User: The target is a phosphoesterase. Where does this nanobody sit on it?

Target: MIVGIISDTHDHLDNLRKVIEIFNSRNVEHIIHAGDFTSPFTWRVIKHFKGGFTGIFGNNDGEKILLKKLYQDRIYTQPYKFSLYEKKIVIMHEPDVVDELADSGHFDLVVFGHTHEPMVKKIKNTLIVNPGEVCGWLYGKPTAAIVNLQTMDVEMILVT

Starting nanobody: EVQLQASGGGFVQPGGSLRLSCAASGAISSTNAMGWFRQAPGKEREFVSAIITLYREYHYYADSVKGRFTISRDNSKNTVYLQMNSLRAEDTATYYCAWSDLGSGSPGWPYWGQGTQVTVSS

Expert: The site includes a target strand around Lys81, nonpolar side chains such as Pro79, Met92 and Val97, and an acidic stretch around Glu100. The nanobody's CDR3 runs along the strand, CDR2 covers the nonpolar and acidic parts, and CDR1 reaches target His106. Framework residues Phe37 and Phe47 rest on target Thr77.

Each chain is numbered sequentially, without an antibody numbering scheme. All structures and effects on binding here are computed predictions, not measurements.

User: What does Y55R/Y58W/S106D do? Both tyrosines touch target Glu100, Tyr58 also meets target Asp96 and Val97, and the Ser106 backbone hydrogen-bonds to target Lys81.

Expert: This mutant is predicted to bind more tightly and becomes the template, the design that further mutations build on. Arg55 forms a salt bridge with target Asp103 and a backbone hydrogen bond to target Glu100. Trp58 covers the same residues as the tyrosine, without its hydrogen bond, and Asp106 keeps the backbone bond. A positive charge plausibly suits this acidic patch, though no mutation is tested alone.

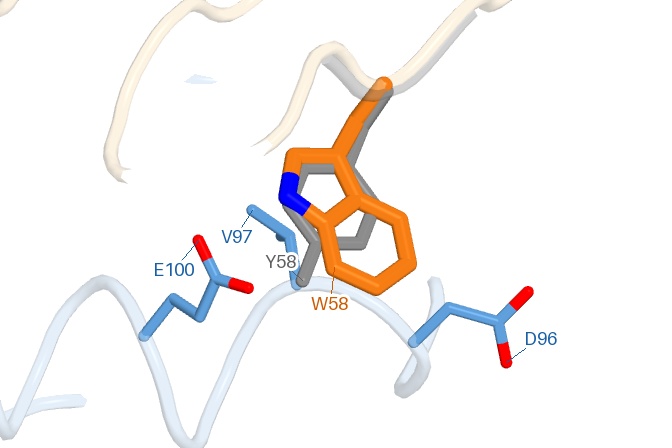
Y58W beside target Asp96, Val97 and Glu100, with the old side chain gray, the new one orange and target residues blue. The close-ups each come from a single predicted structure, whose polar contacts are dashed; only those that persist from model to model count as bonds in the text.

User: And L102E/G108W? Leu102 grazes target Lys81, Leu101, His106 and Phe107, while Gly108 pairs backbone to backbone with target Lys81.

Expert: Predicted binding is sharply reduced. The nanobody cannot be placed reliably, so its new contacts are unknown. Tryptophan may not fit where glycine lies against the strand.

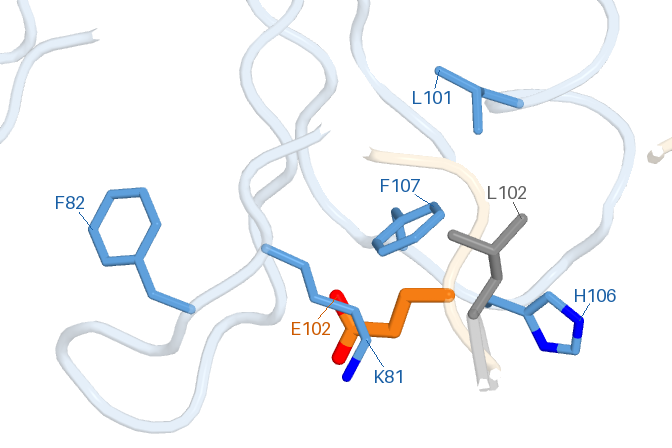
L102E overlaid on the template's pose, near target Lys81, His106 and Phe107.

User: What about D101G/G103S? The nanobody's Asp101 bonds through its backbone to target Lys81, and Gly103 just reaches target His106.

Expert: The pair is expected to hurt badly. Gly101 keeps the bond and Ser103 rests on target His106, but Thr31 loses its hydrogen bond to that histidine, and the Arg55 and Arg56 backbones lose theirs to target Glu100. A change in CDR3 seems to unsettle the other loops.

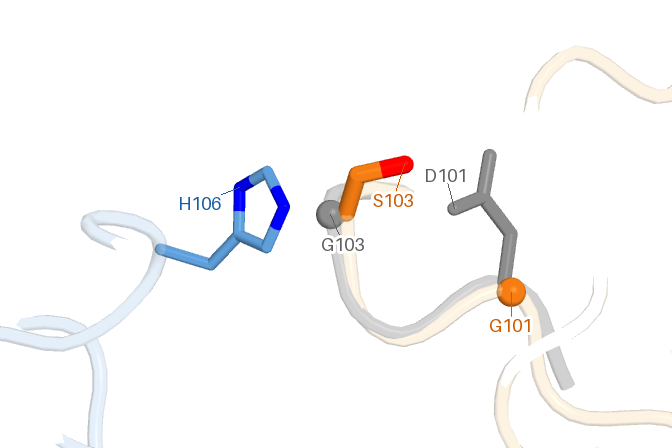
G103S and D101G, shown with target His106.

User: The nanobody's Ser104 hydrogen-bonds to target Lys81 through both backbone and side chain, and Trp109 lies on target Pro79. How does S104Q/W109L fare?

Expert: It is predicted to bind far more weakly, with no dependable binding position. Glutamine may be too long to reproduce the serine's bond, and leucine offers the proline no aromatic face.

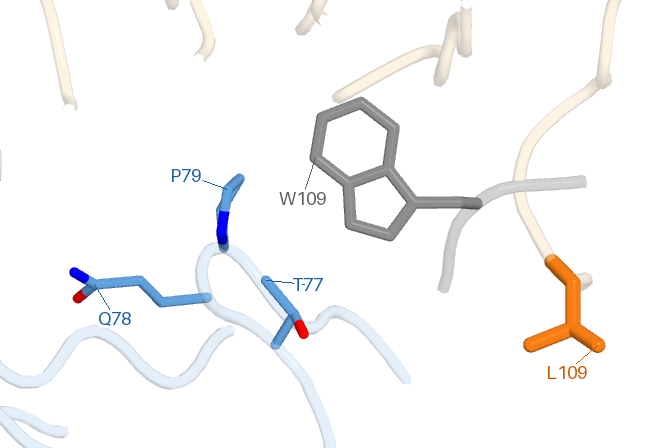
W109L overlaid on the template's pose, beside target Thr77, Gln78 and Pro79.

User: What happens with L102Y/D106Y? Leu102 has only its light contacts, and the Asp106 backbone bonds to target Lys81.

Expert: These mutations are predicted to be very damaging. Yet Tyr102 settles against target Lys81, Leu101, His106 and Phe107, adding a backbone bond to the histidine, and Tyr106 keeps its backbone bond. The contacts do not explain the result.

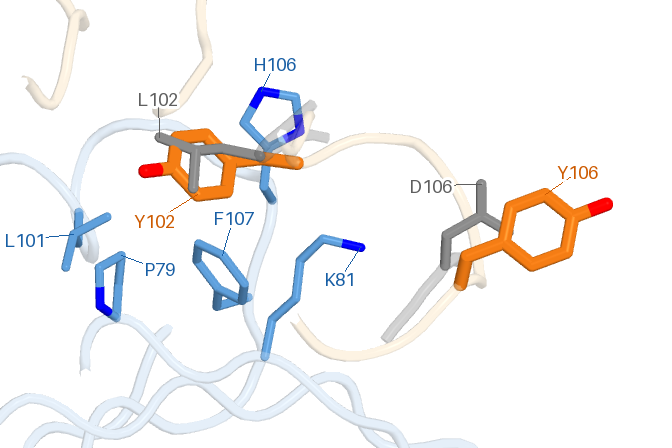
L102Y and D106Y with target Lys81, Leu101, His106 and Phe107.

User: And L102W/G103T, where both original residues brush target His106?

Expert: Much weaker binding is predicted. Trp102 presses on target Pro79, Lys81, His106 and Phe107, while Thr103 hardly reaches the histidine. Framework Phe37 loses contact with target Thr77, so the added bulk may shift the nanobody on its site.

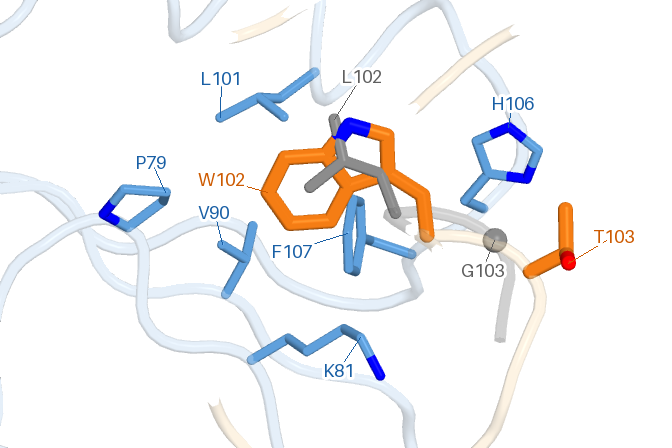
L102W and G103T among target Pro79, Lys81, His106 and Phe107.

User: How about L54Y/S100L/G108L? Leu54 rests on target Glu100 and Leu101, Ser100 skims target Lys81, and Gly108 bonds to that lysine's backbone.

Expert: This set is expected to hurt severely, and no convincing complex emerges. All three side chains grow, so crowding is a reasonable guess, but the blame cannot be assigned to one.

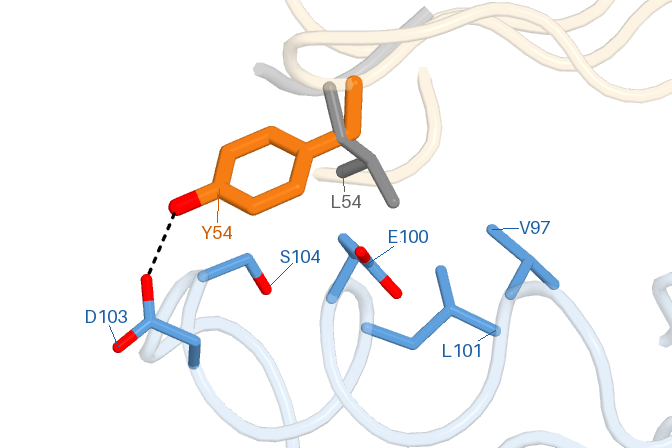
L54Y near target Val97, Glu100 and Leu101.

User: S100K/P107I/G108S changes the same two neighbors of target Lys81, plus Pro107, which sits against target Phe82. What follows?

Expert: Predicted binding is greatly reduced, and the nanobody's placement is uncertain. Proline restricts the backbone and glycine permits unusual angles, so replacing both could reshape the segment that pairs with the target strand.

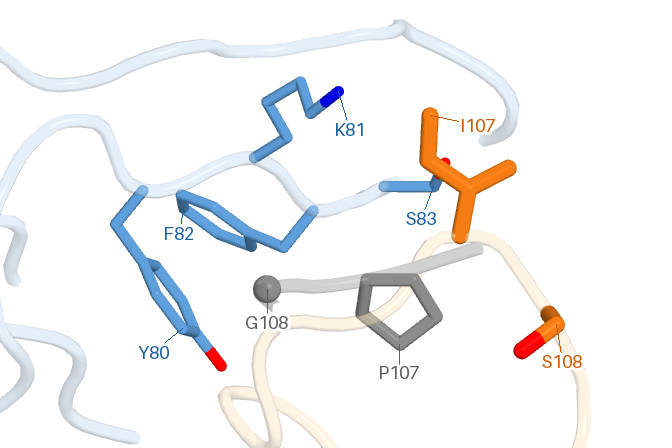
P107I and G108S along target Tyr80, Lys81, Phe82 and Ser83.

User: What of T31K/S104R? Thr31 hydrogen-bonds to target His106, and Ser104 to target Lys81.

Expert: It is predicted to be highly damaging, leaving no trustworthy contacts to inspect. Long cationic chains probably cannot replace these short hydroxyl-bearing ones, and the arginine may repel target Lys81.

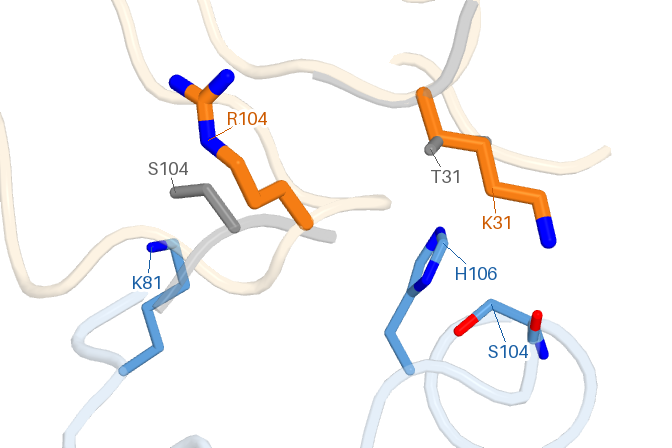
S104R and T31K overlaid on the template's pose, with target Lys81, Ser104 and His106.

User: And L54I/R55L/G103L? Leu54 touches target Glu100 and Leu101, Arg55 pairs with target Asp103, and Gly103 is at the edge of target His106.

Expert: This mutant is predicted to bind much more weakly and has no well-defined orientation. Leucine at 55 cannot form the salt bridge, a likely cost, although either other mutation could contribute.

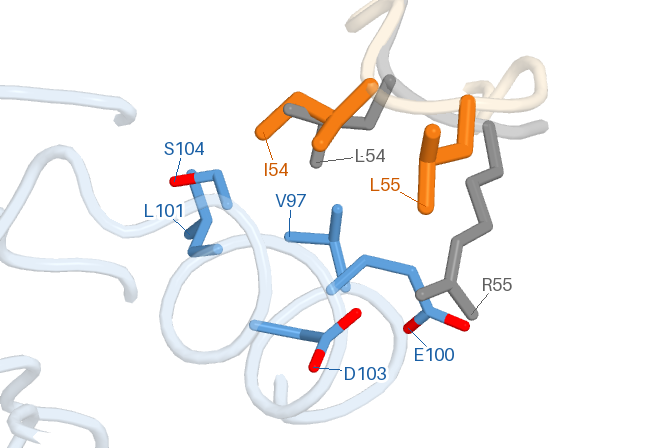
L54I and R55L near target Glu100, Leu101 and Asp103.

User: I52K/L54D/G103T also alters Leu54 and Gly103, along with Ile52, which nestles against target Pro79, Met92 and Val97. What is expected?

Expert: It is expected to hurt a great deal. The modelled arrangement is unreliable, but lysine would bring a charge into a nonpolar patch, and aspartate would face the like charge of target Glu100.

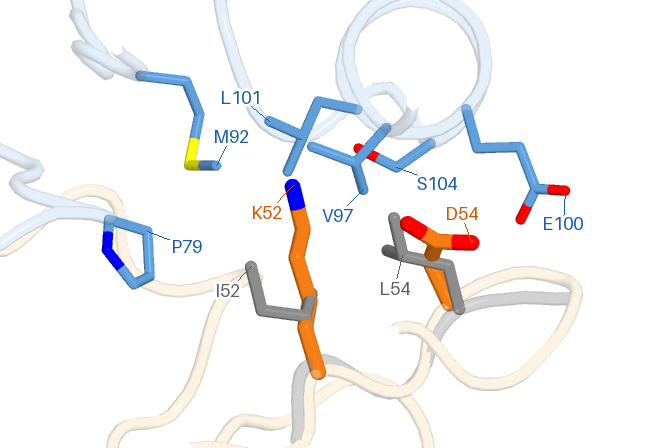
I52K and L54D overlaid on the template's pose, with target Pro79, Met92, Val97 and Glu100.

User: What about L54Y/L102T/G108N? Both leucines reach target Leu101, Leu102 only faintly, and Gly108 holds the target strand.

Expert: Predicted binding falls steeply. The nanobody docks differently, with Tyr54 on target Lys50 and Gly51, and neither Thr102 nor Asn108 keeps a consistent contact. This suggests that the original fit no longer accommodates the altered loops.

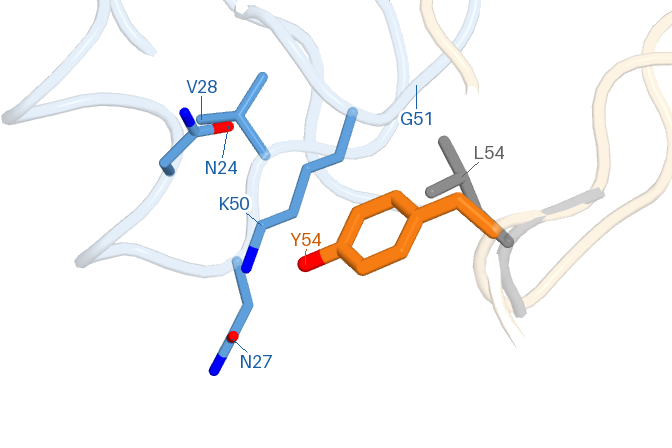
L54Y with the old binder overlaid on the new pose, near target Lys50 and Gly51.

User: How does R55K/G103Y/P107V compare? Arg55 engages target Glu100 and Asp103, Gly103 grazes target His106, and Pro107 meets target Phe82.

Expert: Far weaker binding is predicted than for the template. Lys55 preserves the salt bridge and backbone bond, Tyr103 lies against target Ser104, His106 and Phe107, and Val107 touches target Tyr80 instead. However, Thr31 loses its bond to target His106, and Trp58 comes off target Glu100. The tyrosine may gain its contacts at the expense of existing ones.

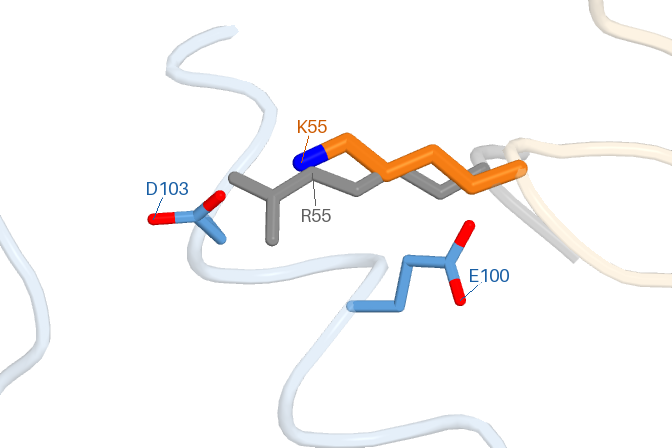
R55K beside target Glu100 and Asp103.

User: And R55L/W58L? Arg55 bridges to target Asp103, while Trp58 spans target Asp96, Val97 and Glu100.

Expert: The combination is predicted to be strongly damaging. Leu55 finds no lasting partner, and Leu58 no longer reaches target Asp96. Tyr60 gains contact with target Gln78, but Ile52 leaves target Val97 and Arg56 loses its backbone bond to target Glu100. Removing both the charge and the broad ring probably loosens CDR2.

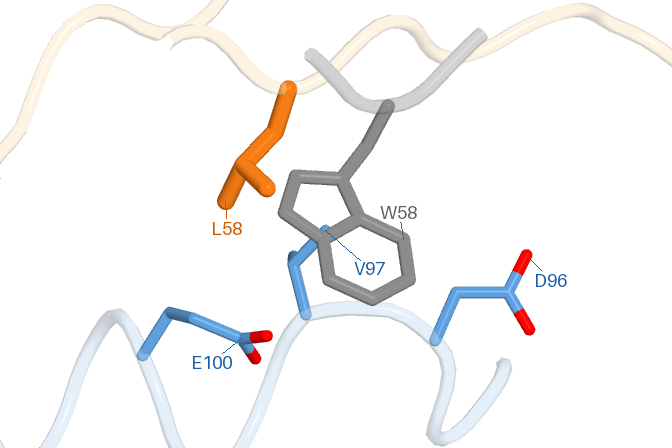
W58L beside target Asp96, Val97 and Glu100.

User: How does S100G/G103H/D106N turn out? Ser100 lightly contacts target Lys81, Gly103 skims target His106, and the Asp106 backbone bonds to that same lysine.

Expert: This mutant is predicted to bind far more weakly, and its position on the target is too uncertain to reveal new contacts. Histidine may crowd the spot glycine occupies, while glycine at 100 could make CDR3 floppier. Asparagine also removes a negative charge near target Lys81, so any of the three could contribute.

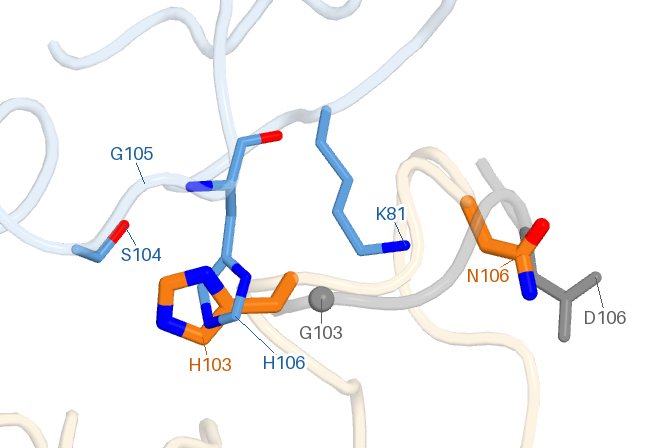
G103H and D106N overlaid on the template's pose, with target Lys81, Ser104, Gly105 and His106.

User: What does R55K/P107Y do? Again, Arg55 engages target Glu100 and Asp103, and Pro107 meets target Phe82.

Expert: Predicted binding is improved, and this mutant becomes the template. Lys55 retains the arginine's interactions. Tyr107 covers target Phe82 and Ser83 and hydrogen-bonds to the serine's backbone. That longer grip on the strand is the likelier source of the gain, although the two mutations are not separated.

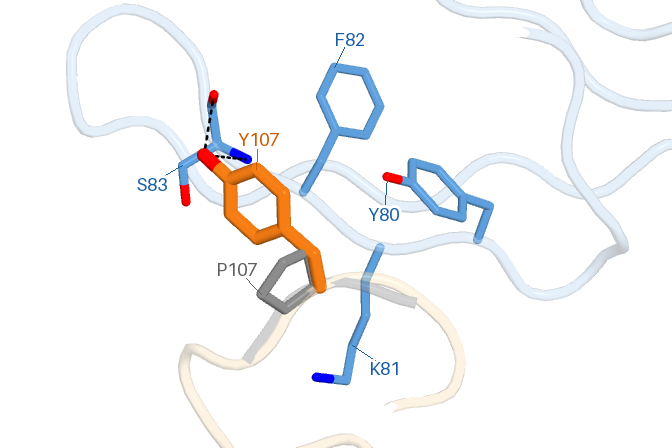
P107Y along target Tyr80, Lys81, Phe82 and Ser83.

User: Which design is best overall?

Expert: The one carrying Y55K/Y58W/S106D/P107Y relative to the start. It is predicted to bind far more tightly than the starting nanobody, and its interface is modelled with confidence.

Final nanobody: EVQLQASGGGFVQPGGSLRLSCAASGAISSTNAMGWFRQAPGKEREFVSAIITLKREWHYYADSVKGRFTISRDNSKNTVYLQMNSLRAEDTATYYCAWSDLGSGDYGWPYWGQGTQVTVSS

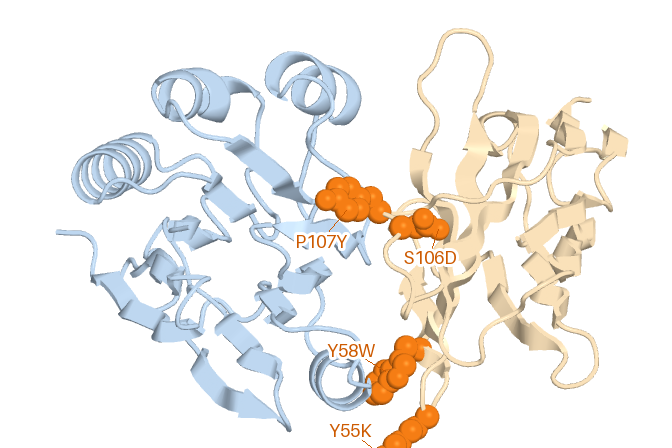
The whole final complex, with the target pale blue, the nanobody pale orange and side chains that differ from the start as orange spheres.

User: What does this target want from a binder?

Expert: In CDR2, the predictions favor nonpolar side chains at 52 and 54, against target Pro79, Met92, Val97 and Leu101. They also favor lysine or arginine at 55, facing target Asp103, and a broad aromatic ring at 58, over target Asp96, Val97 and Glu100.

In CDR3, they favor a backbone that hydrogen-bonds to target Lys81 from positions 101, 104, 106 and 108, with a small hydroxyl at 104, tyrosine at 107 and tryptophan at 109. Thr31 and the framework aromatics Phe37, Phe47 and Tyr60 support the modelled interface, though the framework is never varied.

They disfavor lysine at 52, aspartate at 54, leucine at 55, and replacing Leu102, Gly103 or Gly108. These warnings all come from combined mutations, so each position's share is uncertain. Larger residues at 102 and 103 can add contacts while predicted binding falls, so preserving the loop's fit along the target strand appears to matter more than filling the space around it.